# Substitutions in an antibody Fv modelled against a Ferroplasma nucleotide-binding domain protein

The starting design is an antibody Fv set against a nucleotide-binding domain containing protein from Ferroplasma sp. The target sequence may represent one domain of that protein.

Target: MISIVVGSMTEITEKQIMYVQKSIANNRKSSKNTVVLYYLRDMHFNRIKNKNFLREISISDTLIMSGGETAYSLLDASGFDYLISGEQIMPLISTGIISGGLFNGLHYIIKGGSIGEIDIYEKMIEYAAENFGTG

Starting design: VH: EVHLVESGGGLVQPGRSLRLSCAASGFTINDYGMHWVRQAPGKGLEWVSDISAGGDETGYADSVKGRFTVSRDNAKNSLYLQMNSLRGEDTAIYYCAKNLGSGFSPLLNGMDVWGQGTTVTVSS VL: DIQMTQSPILLSASVGDRVTITCRASQSVRIALNWYQQRTNGSPRLLIYAVLLLQSGVPSRFSGSGSGTDFTLTINSLQPDDEADYYCQQSNVDYPWTFGAGTRLEIK

A model of the two together, with the target as the first chain:
């Protein structure tokens, strides 16, 4: 299960949202590769710190976080200890494993930088499916 | 088979209160947001309220804010609507509906299971 | 509040026709747009969510398109059982969620 959290509507376009939804519908037949997209209005910090929201996304195998501030806020709220760095799959897109707190043992992908191509979220989903596997 | 069954509707005078209930069967409501939607006689659908799976986020239509309170009891697999200070314009069929998701994803806030409705008539 | 404007209010068509119903939002709802069918004396039924995703058990002759403020529901090869009222509804990030006023589809 993959959760995608985008902390600001300025960090994802309508075209990117549509593309990832179409990709989910076309490419997912396994229940273990369920993907849920969460986009928040202008960093809903109360939702990022909402314990029920954090618990919901903590059941994922992979947490994709778009925005450095979003990633820091989620990780801080989870009570994490440190990140175990994996590979950098593109400039400003890093991967690894979360150690400690509510997200302990989850794989992460953190996207920084520009908006990216229309298929950037699909590329991250595919990377996670191919390289992190299912738990 | 999944079902939602509303109850508690009736004829009531303006200014009075009613409490609607919605009982779910065939599934548990624990992981899903829940909605109340109403339909006045001969009119379209009007969203009234929703509540997230955890019960910690609620929303209300402007026409009912301050008068209606949505709640859920996951242990009883039930949704409730407390309606206070009822007005003639609150006369409608009230539907209970299950959200696709918990309420946190905007893309999963469609309502996929609906009850048969319970009728509320507010009349002198 | 986001206003949802449906067009047409009333649509009359024949079996086998292709029909379209439009929905316009007063401000962008991105792709958080759902379509419902309601037959006479029936409860609403979800047809499509997130603009284009078909709900389980809904025939493939139903489809949706659009994004932002302009959306369409298309029914290909109209069937007698498609006679109903149709509603769009936005579920974007800000309350309240709002429905369009509805489109009545009548079969000749």
């Amino acid at each position: 299960m993959i959760s995608i959290v985008v902390g600001s509507m300025t960090e994802i376009t309508e075209k990117q949202i549509m593309y990832v939804q179409k990709s989910i519908a076309n490419n997912r037949k396994s229940s273990k590769n369920t993907v849920v997209l969460y986009y928040l209005r202008d960093m809903h910090f109360n939702r990022i710190k909402n314990k029920n929201f954090l618990r919901e996304i903590s059941i994922s195998d992979t947490l994709i976080m778009s925005g450095g501030e979003t990633a820091y806020s989620l990780l801080d709220a989870s009570g994490f200890d440190y990140l175990i760095s994996g590979e950098q799959i593109m400039p400003l897109i890093s991967t690894g494993i979360i150690s400690g707190g509510l997200f302990n043992g989850l794989h992460y992908i953190i996207k920084g930088g520009s908006i990216g191509e229309i298929d950037i979220y699909e590329k991250m989903i595919e990377y996670a499916a191919e390289n992190f596997g299912t738990g | 088979e999944v079902h939602l069954v509303e109850s508690g509707g009736g004829l009531v005078q303006p200014g009075r209160s009613l409490r609607l209930s919605c009982a779910a069967s065939g599934f548990t409501i624990n992981d899903y947001g829940m909605h109340w939607v109403r339909q006045a006689p001969g009119k379209g659908l009007e969203w009234v309220s929703d509540i997230s799976a955890g019960g910690d986020e609620t929303g209300y239509a402007d026409s009912v804010k301050g008068r209606f309170t949505v709640s859920r009891d996951n242990a009883k697999n039930s949704l409730y609507l407390q309606m206070n200070s009822l007005r003639g314009e609150d006369t409608a069929i009230y539907y209970c509906a299950k959200n696709l998701g918990s309420g946190f994803s905007p893309l999963l806030n469609g309502m996929d299971v609906w009850g048969q409705g319970t009728t509320v008539t507010v009349s002198s | 509040d986001i206003q949802m404007t449906q067009s047409p209010i009333l649509l009359s068509a024949s079996v086998g026709d292709r029909v379209t119903i439009t929905c316009r939002a007063s401000q962008s709802v991105r792709i958080a747009l759902n379509w419902y069918q309601q037959r006479t004396n029936g409860s609403p039924r979800l047809l499509i969510y997130a603009v284009l995703l078909l709900q389980s058990g809904v025939p493939s002759r139903f489809s949706g398109s659009g994004s932002g403020t302009d959306f369409t529901l298309t029914i290909n090869s109209l069937q007698p059982d498609d006679e109903a009222d149709y509603y769009c509804q936005q579920s974007n990030v800000d309350y309240p969620w709002t429905f369009g006023a509805g489109t009545r589809l009548e079969i000749k």

All structures and binding effects described here are computed, not measured. Residues are numbered sequentially along each chain. Binder residues carry the label VH or VL, and unlabelled residues belong to the target.

CDR-H3 lies against a target strand, L37 to Y39, with VH F104 packed among Y38, R47, N52 and F53. In CDR-H2, VH D56 hydrogen-bonds to N50 and N52, and VH E57 forms a salt bridge with R47. CDR-L1 and CDR-L2 cover the helix running through E14 to K22, while CDR-L3 meets Y39 and R41. Each mutant is compared with the template, the best design up to that point.

## 1. VH S105F

Predicted binding is much weaker with VH S105F. The original CDR-H3 serine hydrogen-bonds to the L37 backbone and packs against Y38, whereas the mutant has no reliable pose. A phenyl ring is probably too large to fit so close to the strand.

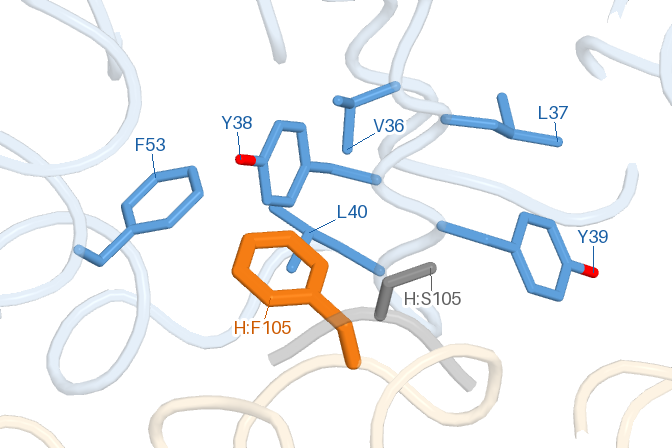
VH S105F near V36 to L40 and F53, with the old side chain in gray, the new one in orange and target residues in blue. Here and below, any dashes link polar atoms that lie close in one sampled model; a bond that most other predictions lack is treated as absent in the text.

## 2. VH S105A

VH S105A strengthens predicted binding and becomes the template. Alanine gives up the hydrogen bond to L37 but stays against Y38, suggesting that small size matters more here than a hydroxyl. Elsewhere, VL R30 gains a hydrogen bond to the M9 backbone, the VL G68 backbone bonds to E14, and VL D94 stops packing on R41.

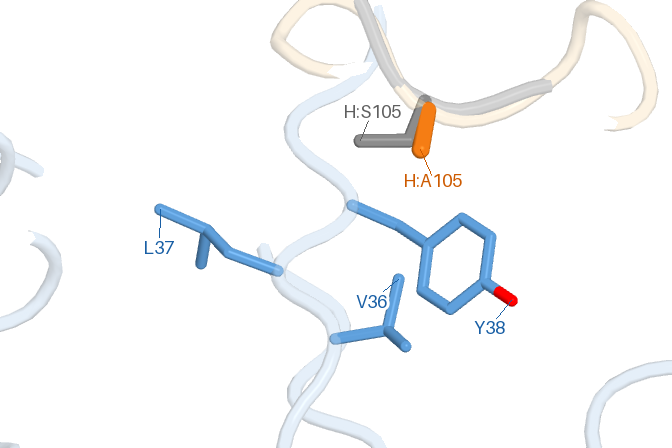
VH S105A beside V36, L37 and Y38.

## 3. VH F104Y

With VH F104Y, predicted binding is far weaker. The CDR-H3 phenylalanine sits among Y38, R47, N52 and F53, and its backbone hydrogen-bonds to R47. The tyrosine mutant cannot be placed with confidence. Its added hydroxyl may lack room or a polar partner in this site.

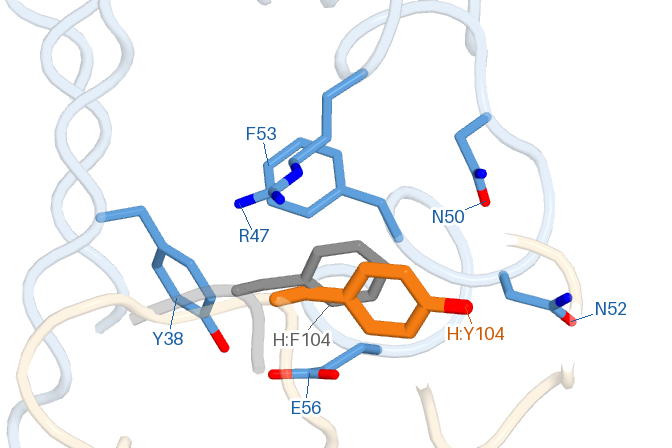
VH F104Y among Y38, R47, N50, N52, F53 and E56.

## 4. VH A105L

Substituting leucine for VH A105 makes predicted binding much weaker. Alanine's methyl group rests on Y38, but no dependable complex emerges with leucine. Both residues are nonpolar, so bulk is the likely problem.

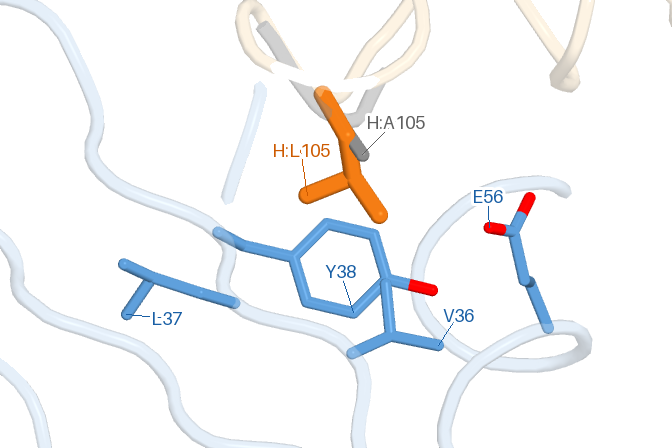
VH A105L, overlaid on the earlier design's pose, with V36, L37, Y38 and E56.

## 5. VL L52P

VL L52P sharply weakens predicted binding. The CDR-L2 leucine packs against M18 and K22 on the helix, and with proline the binding mode is uncertain. Proline shortens the side chain and constrains the backbone, either of which could unseat the loop.

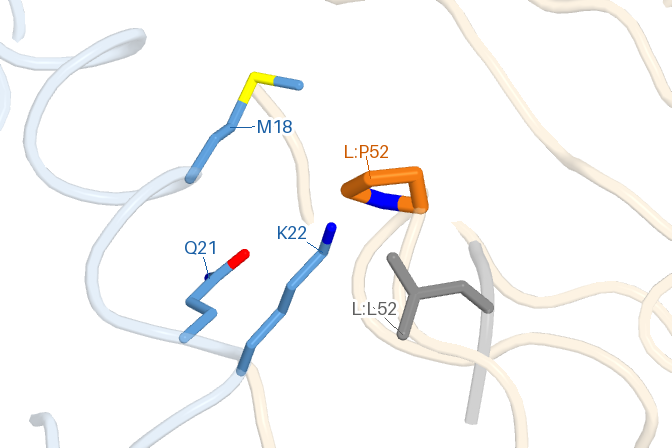
VL L52P facing M18, Q21 and K22.

## 6. VH S102T

The VH S102T mutant has weaker predicted binding. Threonine keeps the CDR-H3 serine's hydrogen bond to E56 and also packs against that residue. The contacts do not explain the loss, although a branched side chain may suit the loop less well.

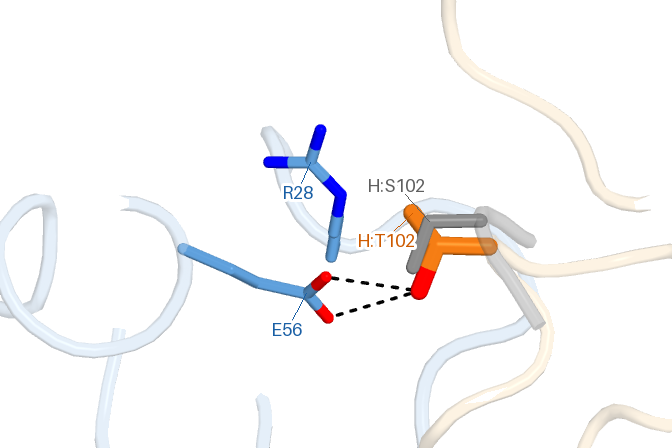
VH S102T with R28 and E56.

## 7. VH A105M

Predicted binding is again far weaker with VH A105M. In place of alanine's contact with Y38, the model offers no trustworthy pose. Even a flexible, unbranched side chain appears too long, consistent with the phenylalanine and leucine results.

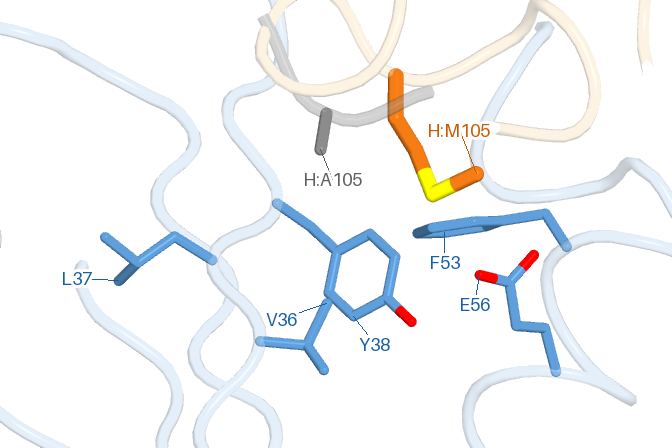
VH A105M near V36, L37, Y38, F53 and E56.

## 8. VL R30K

VL R30K gives stronger predicted binding and is carried forward. In CDR-L1, arginine packs on M9 and hydrogen-bonds to its backbone. Lysine retains these interactions, adds a bond to the I12 backbone, and packs against I17 and Y39. Its compact ammonium group may fit the loop's carbonyls better than a broad guanidinium does. VL N92 also gains a hydrogen bond to Y39, while VL G68 loses its bond to E14.

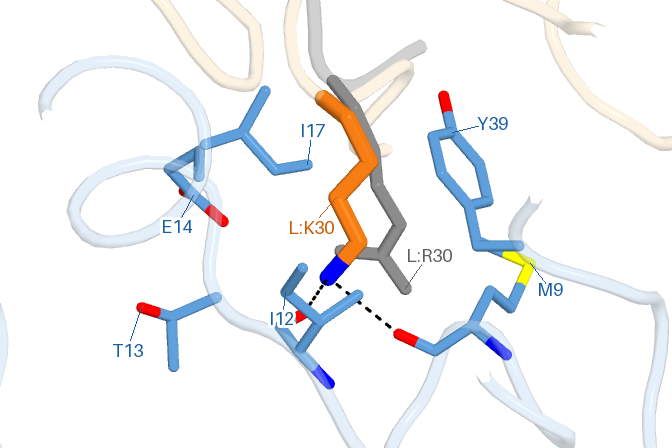
VL R30K with M9, I12, T13, E14, I17 and Y39.

## 9. VH F104W

Tryptophan in place of VH F104 leaves predicted binding much weaker. The indole still touches Y38 and F53 and reaches N50 and E56, but packing on R47 and N52 disappears, as does the backbone hydrogen bond to R47. Together with the tyrosine result, this suggests a site closely matched to phenylalanine.

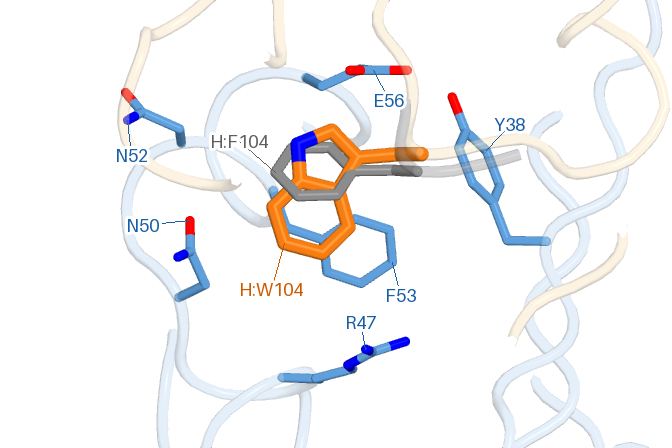
VH F104W among Y38, R47, N50, N52, F53 and E56.

## 10. VL S28P

Predicted binding weakens with VL S28P. In this template the CDR-L1 serine only grazes E14, and proline makes no persistent target contact. VL I31 and the VL G68 backbone both pick up interactions with E14. So little direct contact is lost that altered loop geometry is a plausible cause.

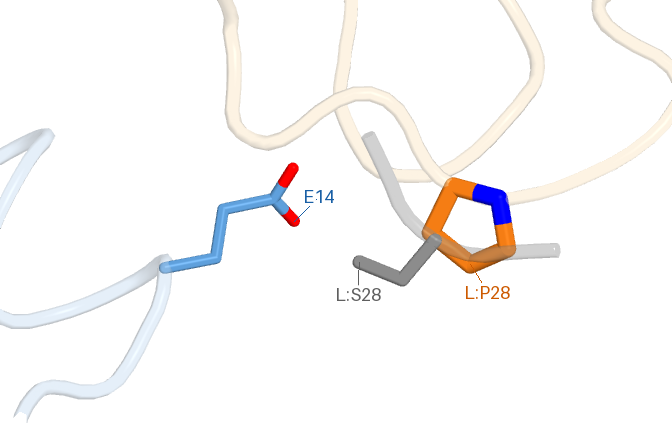
VL S28P near E14.

## 11. VL I31G

VL I31G yields stronger predicted binding, and this mutant is the new template. Isoleucine in CDR-L1 packs against I17, M18 and Q21, whereas glycine hydrogen-bonds to Q21 through its backbone. Removing the side chain may let the Fv settle closer to the helix.

Contacts shift more widely as well. VH E57 gains packing on F45, VH L107 on Q21 and VH L108 on V36. VL K30 and VL N92 lose their contacts with Y39, and VL V93 leaves R41.

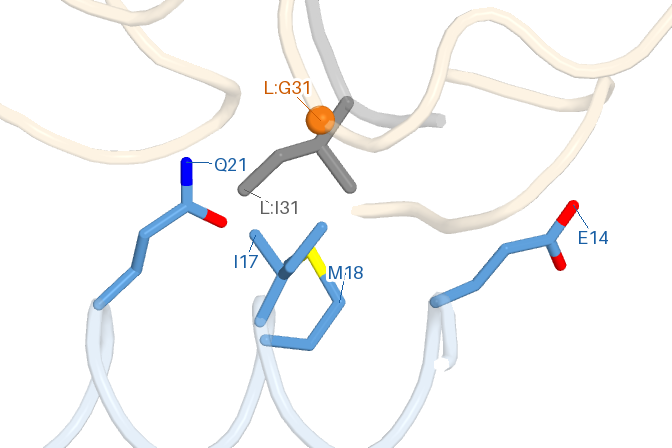
VL I31G against E14, I17, M18 and Q21.

## 12. VL V93Y

For VL V93Y, predicted binding is far weaker. The CDR-L3 valine nestles among M9, Y39 and D42, but tyrosine contacts R41 instead. VL Y95 loses H44 and F45, and VH E57 also loses F45, while VH L107 and VL K30 gain contacts with Y39. The larger ring probably displaces CDR-L3 from the target loop.

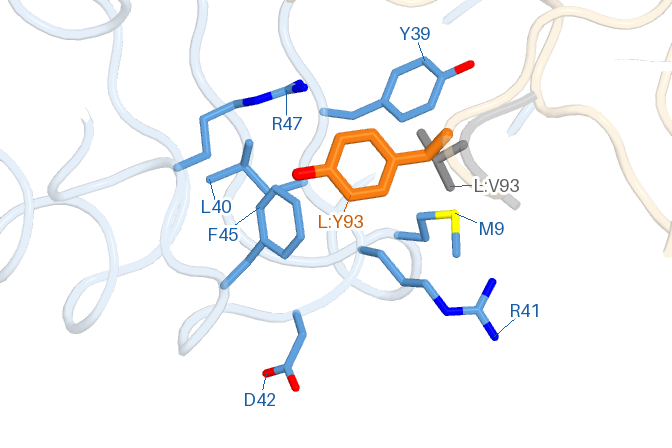
VL V93Y with M9, Y39 to D42, F45 and R47.

## 13. VL Y95A

Shortening VL Y95 to alanine greatly weakens predicted binding. This CDR-L3 tyrosine packs against the rings of H44 and F45, while alanine has no lasting target contact. VL D94 also loses packing on M43, VH E57 on F45 and VH L107 on Q21. New contacts with N52 and Y39 evidently do not compensate, suggesting that the ring anchors this part of the interface.

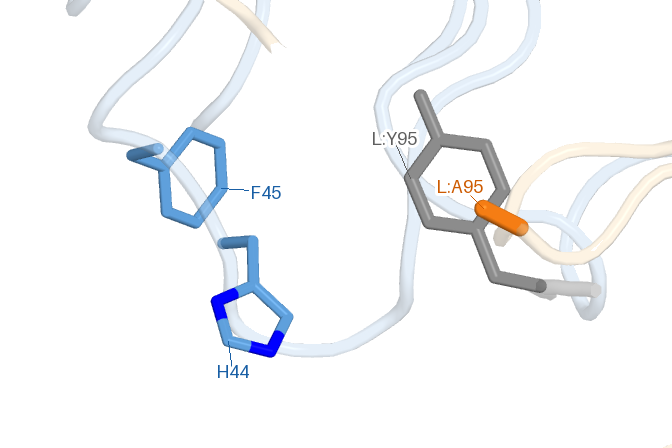
VL Y95A beside H44 and F45.

## 14. VL L54F

Predicted binding is essentially unchanged by VL L54F, and the template is retained. With either residue, this CDR-L2 position hydrogen-bonds to R28 through its backbone, which probably explains why the side chain matters little.

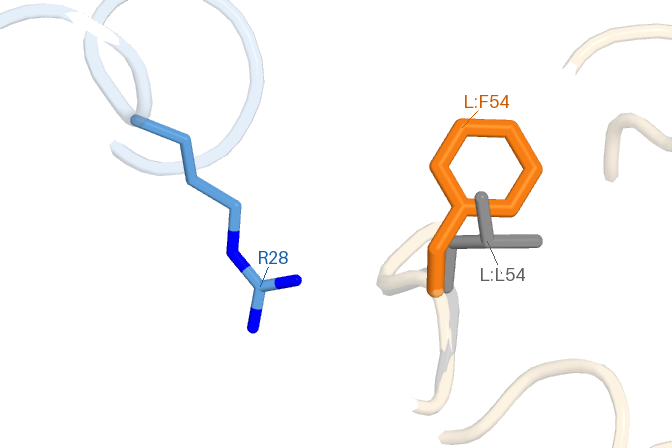
VL L54F near R28.

## The final design

The best design carries VH S105A, VL R30K and VL I31G. Its interface is modelled with confidence, and its predicted binding is much stronger than that of the starting design.

Final design: VH: EVHLVESGGGLVQPGRSLRLSCAASGFTINDYGMHWVRQAPGKGLEWVSDISAGGDETGYADSVKGRFTVSRDNAKNSLYLQMNSLRGEDTAIYYCAKNLGSGFAPLLNGMDVWGQGTTVTVSS VL: DIQMTQSPILLSASVGDRVTITCRASQSVKGALNWYQQRTNGSPRLLIYAVLLLQSGVPSRFSGSGSGTDFTLTINSLQPDDEADYYCQQSNVDYPWTFGAGTRLEIK

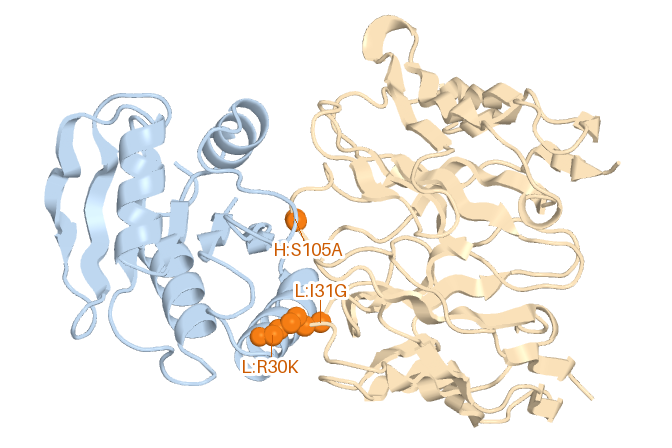
The final complex, with the target in pale blue, the binder in pale orange and side chains that differ from the start as orange spheres.

## What the target wants from a binder

In CDR-H3, the predictions favor phenylalanine at VH 104, between Y38, R47, N52 and F53, and alanine at VH 105 against the strand. Serine is preferred to threonine at VH 102, opposite E56. VH D56 and VH E57 supply acidic partners for N50, N52 and R47, although neither was varied.

Around the E14 to K22 helix, the predictions favor lysine at VL 30 to reach the M9 and I12 backbone, glycine at VL 31 beside Q21, and leucine at VL 52 against M18 and K22. The D42 to F45 loop is best met by a compact valine at VL 93 and an aromatic ring at VL 95. VL 54 accepts leucine or phenylalanine.

The changes to avoid, by these predictions, are added bulk at VH 104, VH 105 or VL 93, proline at VL 28 or VL 52, and removal of the VL Y95 ring.